The target is an OB domain-containing protein from Candidatus Lokiarchaeota archaeon.

Target sequence: MENQFAKQKVIQDITNEDVRVQVNGYIKNIQDDNAFILDDKSGELKVDLESLETPFEYEKGDLVKVIGDLRITTSGEKILNGEIILDISGLNFKYYQKLYQLKKDILQNENV

Starting minibinder sequence: SERARIVRKIMLYIIDKLMSLPLSSLAEHERMARYYQREAAKKYPPDIAKAAADLIIASLKKGQ

Predicted structure:
């Protein structure tokens, strides 16, 4: 049963208090069968594939949703433990970016 | 104003929901924004929930 508490986050908004997230983005770099870099234009996030429940069948440039737990390395790097990866090529990333920017604008408005 | 504060709160709620879905067309975004507007109207005044959704939809239409 999928964990319903995976919060939808953009990479830039991820903090040390986030535990389980879902992140939408493009696969930027694939590091063998072990990891890849996810880029959602707000930032880059390393995704570890050790816990992946399905075969990794994606390529650079694919638009995916990654669900899993965040961990922090000894150097302070945040890594997403990719348990579930879904093809979301049907998602309009331009509208997704507009929603992200609108959210950011609202959060920066302290006076209304 | 208190109205503006509640509008922003509902907007953030709706935006988070839309960002979590694999939506494609403008029509799909509008339909889901209206759905979550109605969910918000269960806790907030319906006219304020509508205003929040209207602002989101207008932003998505900008530059079309």
């Amino acid at each position: 049963m999928e964990n319903q508490f995976a919060k939808q986050k953009v990479i830039q908004d991820i903090t040390n208090e986030d535990v389980r997230v879902q992140v939408n983005g493009y696969i930027k770099n694939i590091q063998d069968d072990n990891a890849f870099i996810l880029d959602d234009k707000s930032g880059e996030l390393k995704v570890d594939l050790e816990s992946l429940e399905t075969p990794f069948e994606y390529e650079k440039g694919d638009l995916v949703k990654v669900i899993g737990d965040l961990r922090i390395t000894t150097s302070g790097e945040k890594i997403l433990n990719g348990e579930i990866i879904l093809d979301i090529s049907g998602l309009n990333f331009k509208y997704y970016q507009k929603l992200y920017q609108l959210k950011k604008d609202i959060l920066q408005n302290e006076n209304v | 104003s208190e109205r503006a504060r509640i509008v922003r709160k509902i907007m953030l709620y709706i935006i988070d929901k839309l960002m979590s879905l694999p939506l494609s067309s403008l029509a799909e975004h509008e339909r889901m924004a209206r759905y979550y507007q109605r969910e918000a109207a269960k806790k907030y005044p319906p006219d304020i929930a509508k205003a929040a959704a209207d602002l989101i939809i207008a932003s998505l239409k900008k530059g079309q």

All structures and binding effects described here are computed, and none has been measured.

## Variant 1: L23Y and L26W

Problem: The binder's loop residue L23 forms a backbone-to-backbone hydrogen bond with target N92, and L26, in its second helix, rests against target Y95. What happens when both leucines become aromatic?

Solution: Predicted binding is essentially unchanged, so the starting sequence remains the working design, the best so far. Y23 loses the hydrogen bond and only grazes target G90, while W26 still meets Y95. The larger rings seem to find little extra surface.

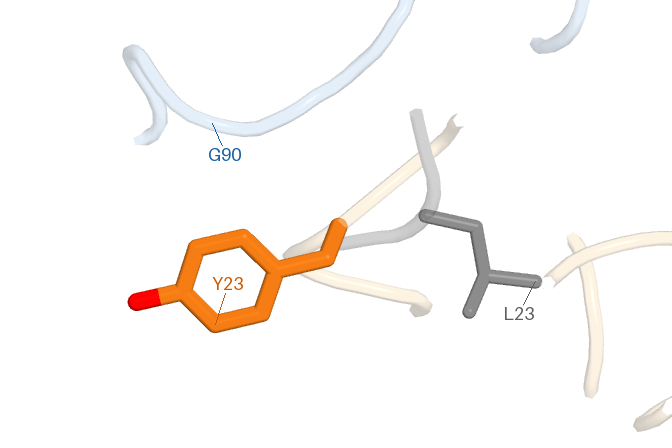
L23Y near target G90, with the old binder overlaid on the new pose; in close-ups the old side chain is gray, the new one orange and the target blue. Here and below, any dashes link polar atoms that lie close in one sampled model; the text follows the consensus of the predictions, so the two can differ.

## Variant 2: R5Q and M11F

Problem: In the binder's first helix, R5 brushes target V112, and M11 lies against target L102 and I106. How do glutamine and phenylalanine fare in their places?

Solution: Predicted affinity stays about level. Q5 has no lasting contact, F11 keeps the methionine's partners, and binder S59 settles against L102. This hydrophobic patch appears to accept either a flexible chain or a ring.

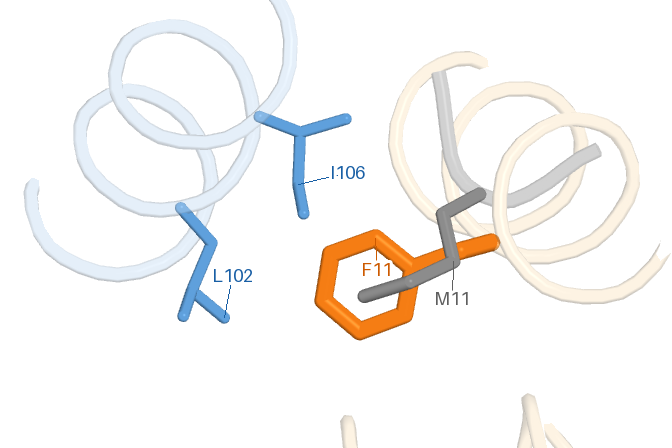
M11F beside target L102 and I106.

## Variant 3: L60F and Q64A

Problem: L60, in the binder's third helix, touches target Y95 and L99, and its backbone hydrogen-bonds to target K98. The terminal Q64 leans on Y95 and hydrogen-bonds to it. What follows from enlarging one and trimming the other?

Solution: The variant is about as good a predicted binder as before. F60 keeps Y95 and L99 but loses the K98 bond, and A64 drops out of contact. The lost hydrogen bonds may be worth little, or the ring may compensate.

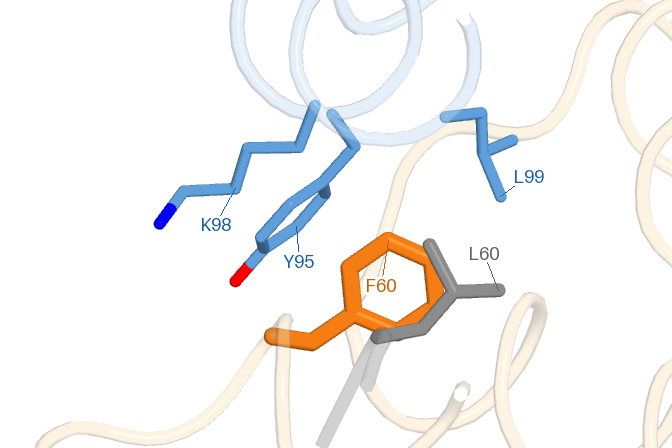
L60F with target Y95, K98 and L99.

## Variant 4: D16T and L23F

Problem: D16, in the binder's first helix, forms a salt bridge with target K103, and L23 has its backbone bond to target N92. What do these two mutations do?

Solution: Predicted binding barely moves. T16 only skims K103, and F23 trades the hydrogen bond for faint contact with target G90, L91 and N92. The salt bridge seems dispensable here, perhaps because water competes for exposed charges.

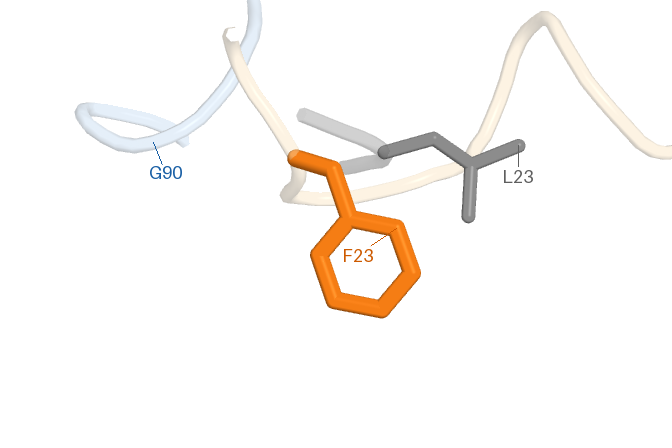
L23F near target G90.

## Variant 5: A4I and L60Y

Problem: A4, early in the binder's first helix, makes no consistent contact, while L60 meets target Y95, K98 and L99. Do larger side chains make a difference?

Solution: There is no clear change in predicted affinity. I4 stays off the target. Y60 covers Y95 and L99, but its bond to K98 disappears, as does binder Q64's bond to Y95. Like phenylalanine, tyrosine probably preserves enough hydrophobic contact.

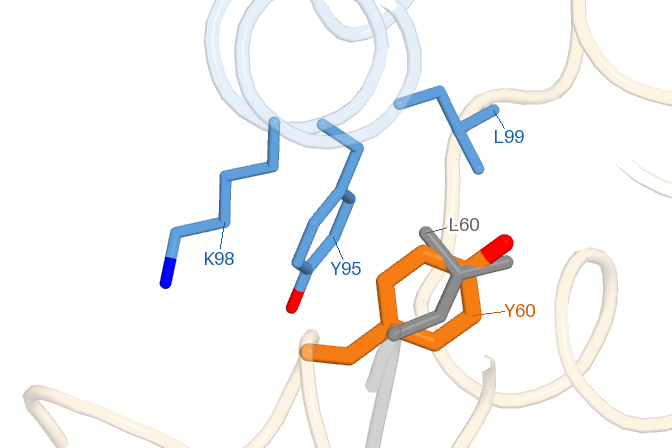
L60Y with target Y95, K98 and L99.

## Variant 6: I56R and Q64R

Problem: I56, in the binder's third helix, lightly touches target L99 and L102, and Q64 hydrogen-bonds to target Y95. How does the interface respond to two arginines?

Solution: Predicted affinity decreases. R56 presses against L102, displacing nothing we can be sure of, although binder M11 loses contact with that residue. R64 leaves Y95 and grazes target K98, whose backbone partner switches from binder L60 to G63. Binder P22 also gains target L91. Positive charge near leucines and a lysine may be unfavorable, but either mutation could be responsible.

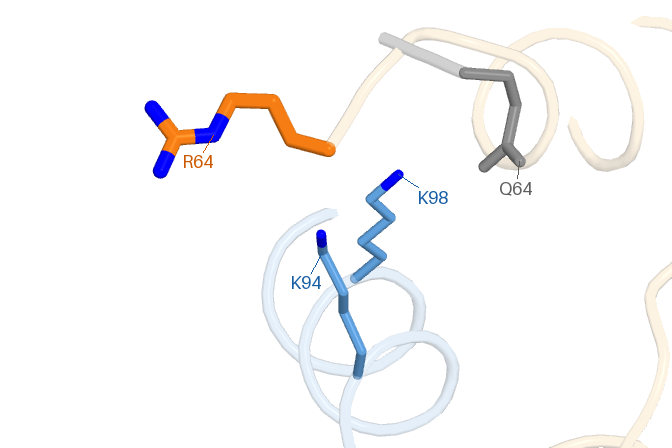
Q64R near target K94 and K98, with the old binder overlaid on the new pose.

## Variant 7: R8V and L60T

Problem: R8, in the binder's first helix, lies along target I106, and L60 spans target Y95 and L99. What comes of shortening both?

Solution: Predicted binding holds roughly steady. V8 contacts target E110 instead, and T60 keeps L99 and the K98 bond but lets go of Y95. Binder H29 also leaves Y95, and S24 loses its bond to target N92. New contacts from binder P22 to target L91 and from S59 to target L102 may offset these losses.

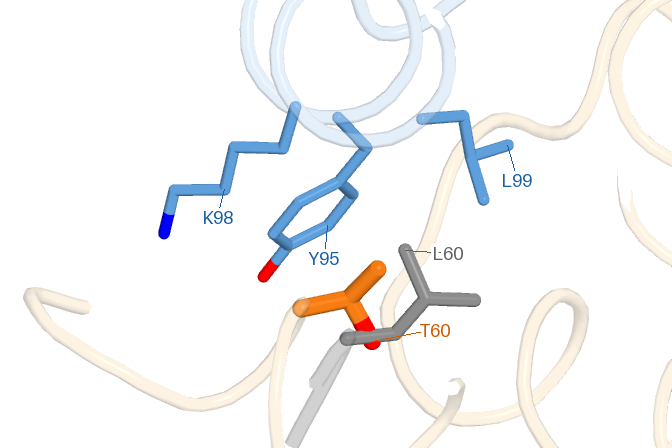
L60T with target Y95, K98 and L99.

## Variant 8: S1Y and S59M

Problem: The binder's S1 has no regular partner, and S59, in the third helix, just reaches target K98 and L102. What do bulkier residues do here?

Solution: This is neither a better nor a poorer predicted binder. Y1 remains unengaged, while M59 nestles against target K98, L99 and L102. The contacts do not explain why that added packing brings no gain.

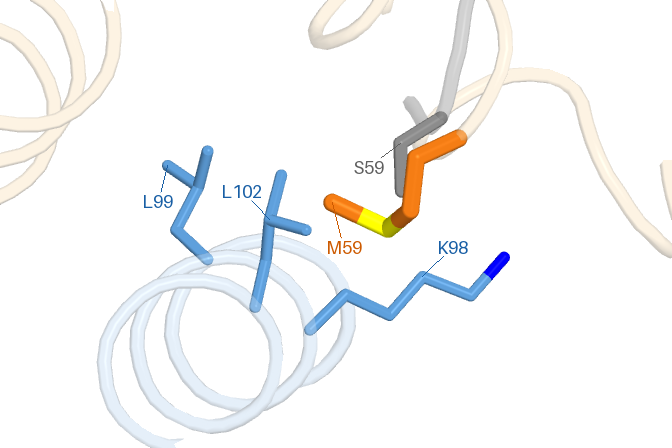
S59M with target K98, L99 and L102.

## Variant 9: L26E and H29V

Problem: L26 and H29, in the binder's second helix, both rest on target Y95. What if they become glutamate and valine?

Solution: Predicted affinity is much the same. V29 maintains the contact, E26 keeps only a trace of it, and binder L60 shifts from Y95 to target K98. The binder apparently has some freedom in how it covers this tyrosine.

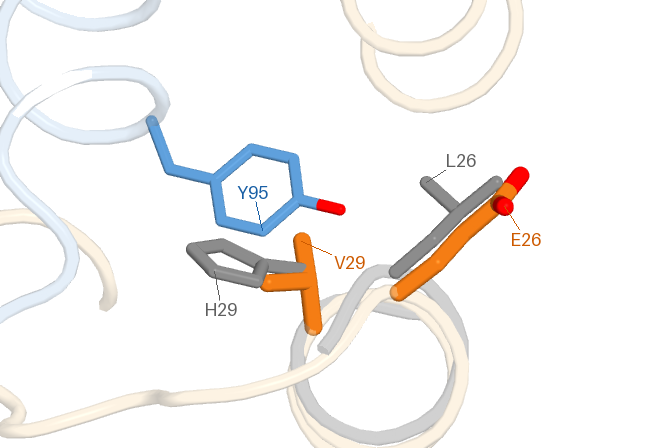
H29V and L26E around target Y95, with the old binder overlaid on the new pose.

## Variant 10: M19R and L60D

Problem: M19, in the binder's first helix, sits against target Y96, L99 and Y100, and L60 also touches L99, along with Y95. How do charged residues behave at these sites?

Solution: Predicted binding is sharply reduced, and the complex can no longer be modelled reliably. With no trustworthy contacts to inspect, the likely cause is the cost of stripping water from charges on a hydrophobic surface. The two mutations cannot be judged separately.

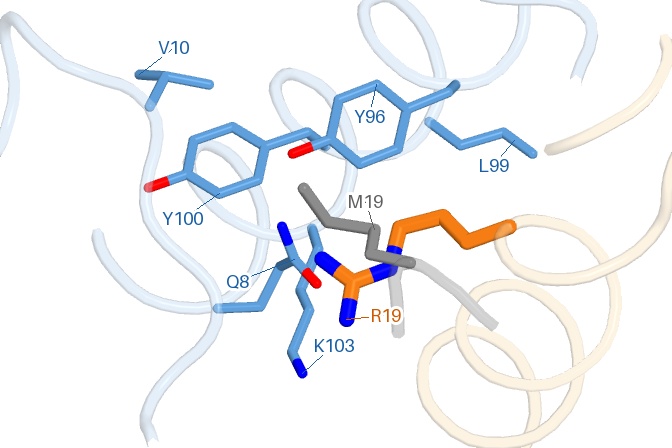
M19R with target Q8, Y96, L99 and Y100 among the residues drawn.

## Variant 11: S24Y and P46A

Problem: The binder's loop residue S24 hydrogen-bonds to the backbone of target G90, and its own backbone bonds to target N92. P46, in the third helix, has no persistent contact. What do tyrosine and alanine change?

Solution: Predicted binding is improved, and this variant becomes the working design. Y24 gives up the G90 bond but keeps the backbone bond to N92 and now also packs against that residue. This broader contact is a plausible cause, although A46, still off the target, could help by affecting its helix.

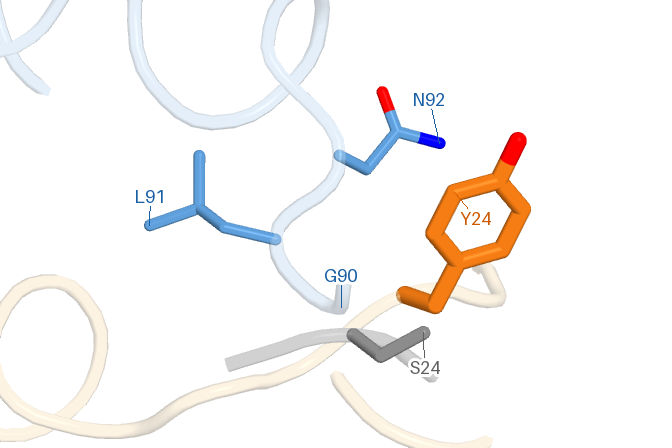
S24Y with target G90, L91 and N92.

## Variant 12: H29Y

Problem: The binder's H29 touches target Y95. Does a larger ring alter the picture?

Solution: Predicted binding is effectively unchanged, so histidine stays. Y29 reaches target L99 as well as Y95. Several binder residues already cover L99, which may leave little to gain.

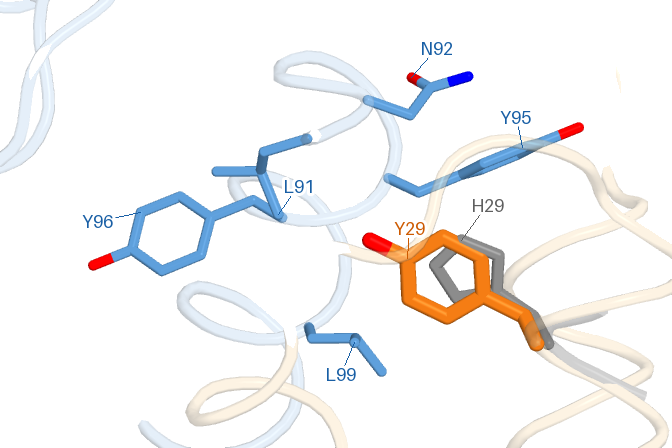
H29Y with target L91, N92, Y95, Y96 and L99.

## Variant 13: L23V and S59D

Problem: The binder's L23 bonds through its backbone to target N92, and S59 sits at the fringe of target K98 and L102. What is the effect of valine and aspartate?

Solution: The result is a poorer predicted binder. V23 loses the hydrogen bond, and binder Y24 moves its packing from N92 to target G90. D59 lies against L102, while binder L60 loses its bond to K98. The disturbed loop, a charge beside leucine, or both could account for the drop.

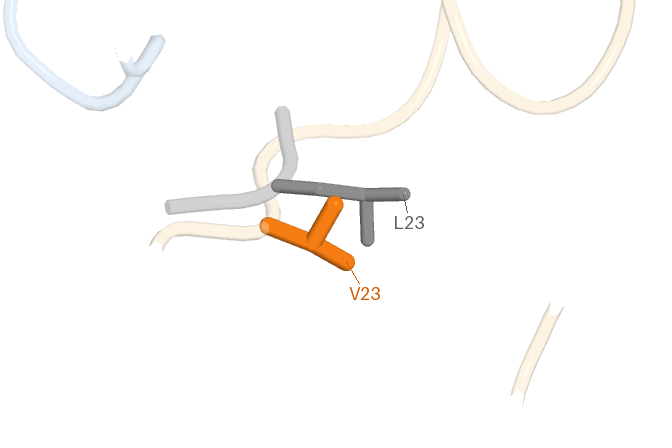
L23V, with no target residue close enough to be drawn.

## Variant 14: P22I

Problem: In the working design, the binder's loop residue P22 makes only glancing contact with target G90. What does isoleucine do there?

Solution: Predicted affinity increases, and P22I joins the working design. I22 fits against target I88, G90 and L91. As the only mutation, it earns the credit, probably because its branched side chain buries hydrophobic surface that proline covered poorly. Removing proline may also let the loop adjust.

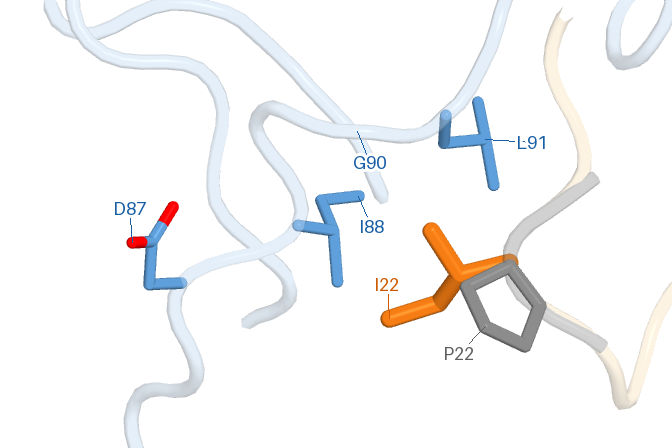
P22I with target D87, I88, G90 and L91.

## Variant 15: A4K and S20D

Problem: Neither A4 nor S20, near opposite ends of the binder's first helix, holds a contact with the target. Does charging them matter?

Solution: This variant is a better predicted binder, and both mutations are carried forward. D20 hydrogen-bonds to target Q8, whose amide is a natural donor for a carboxylate. K4 stays out of contact, so the new bond is the likelier explanation, though the pair is tested together.

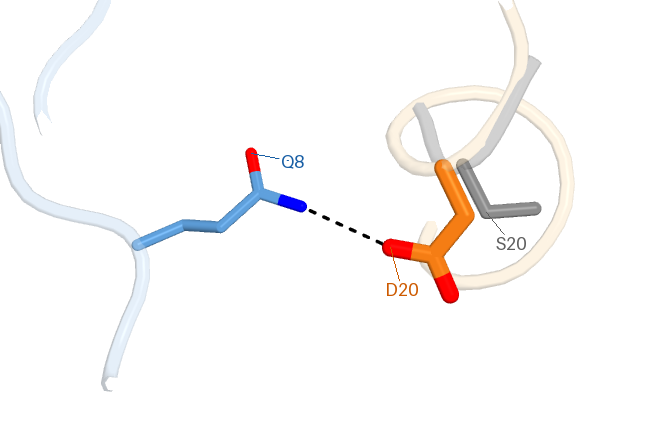
S20D beside target Q8.

## Variant 16: D20S and L23F

Problem: The binder's D20 now bonds to target Q8, and L23 still bonds to target N92. What happens with serine at 20 and phenylalanine at 23?

Solution: Predicted affinity decreases steeply, and the working design stands. S20 loses Q8. F23 moves its backbone bond to target G90 and lies against it, while binder Y24 loses both its bond and its packing with N92. L23F was tolerated in variant 4, so its cost may depend on the remodelled loop, but the loss of D20 could contribute too.

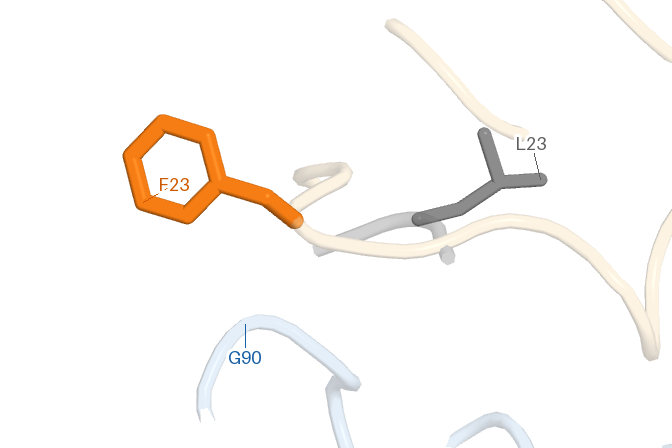
L23F beside target G90.

## Variant 17: L12I and L60V

Problem: L12, in the binder's first helix, contacts target K103, I106 and L107, while L60 meets target Y95, K98 and L99. How do beta-branched replacements compare?

Solution: Predicted binding stays about the same, and neither mutation is kept. Both new residues retain the old contacts, as might be expected from similar hydrophobic side chains. At Y95, binder Q64 gains contact as L26 loses it.

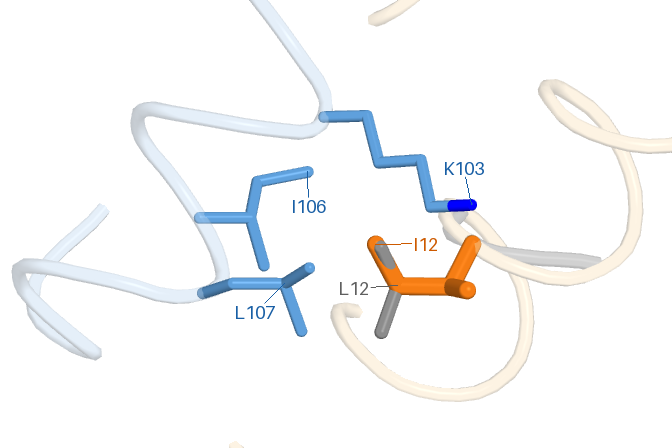
L12I with target K103, I106 and L107.

## What this target wants

The best design overall is variant 15, which carries A4K, S20D, P22I, S24Y and P46A. It is a far better predicted binder than the start, and its interface is modelled with confidence.

Final sequence: SERKRIVRKIMLYIIDKLMDLILYSLAEHERMARYYQREAAKKYPADIAKAAADLIIASLKKGQ

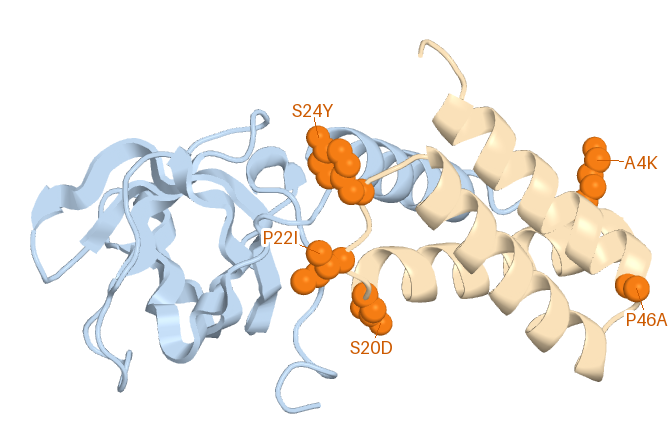
The final complex, with the target pale blue, the binder pale orange and the side chains that differ from the start as orange spheres.

The predictions favor a hydrophobic face against the target helix running from Y95 to L107. Binder M11, L12, I15, L18, M19 and L60 supply it, with L26 and H29 covering target Y95. There is room for variation: position 11 accepts phenylalanine, 12 accepts isoleucine, and 60 accepts phenylalanine, tyrosine, valine or threonine. Extra bulk at 26, 29 or 59 brings no predicted gain, and the D16 salt bridge to target K103 appears optional.

The predicted gains center on the binder's first loop and the helix end just before it. The clearest preference is isoleucine at 22, against target I88, G90 and L91. Tyrosine at 24, against target N92, and aspartate at 20, bonded to target Q8, also look favorable, though each arrives with a second mutation. With these in place, the predictions favor keeping L23 and the loop's backbone bonds to N92.

They also argue against placing charges on the hydrophobic face. Variants with a charge at binder position 56 or 59, or at 19 and 60 together, all have reduced predicted binding, although none isolates a single mutation as the cause.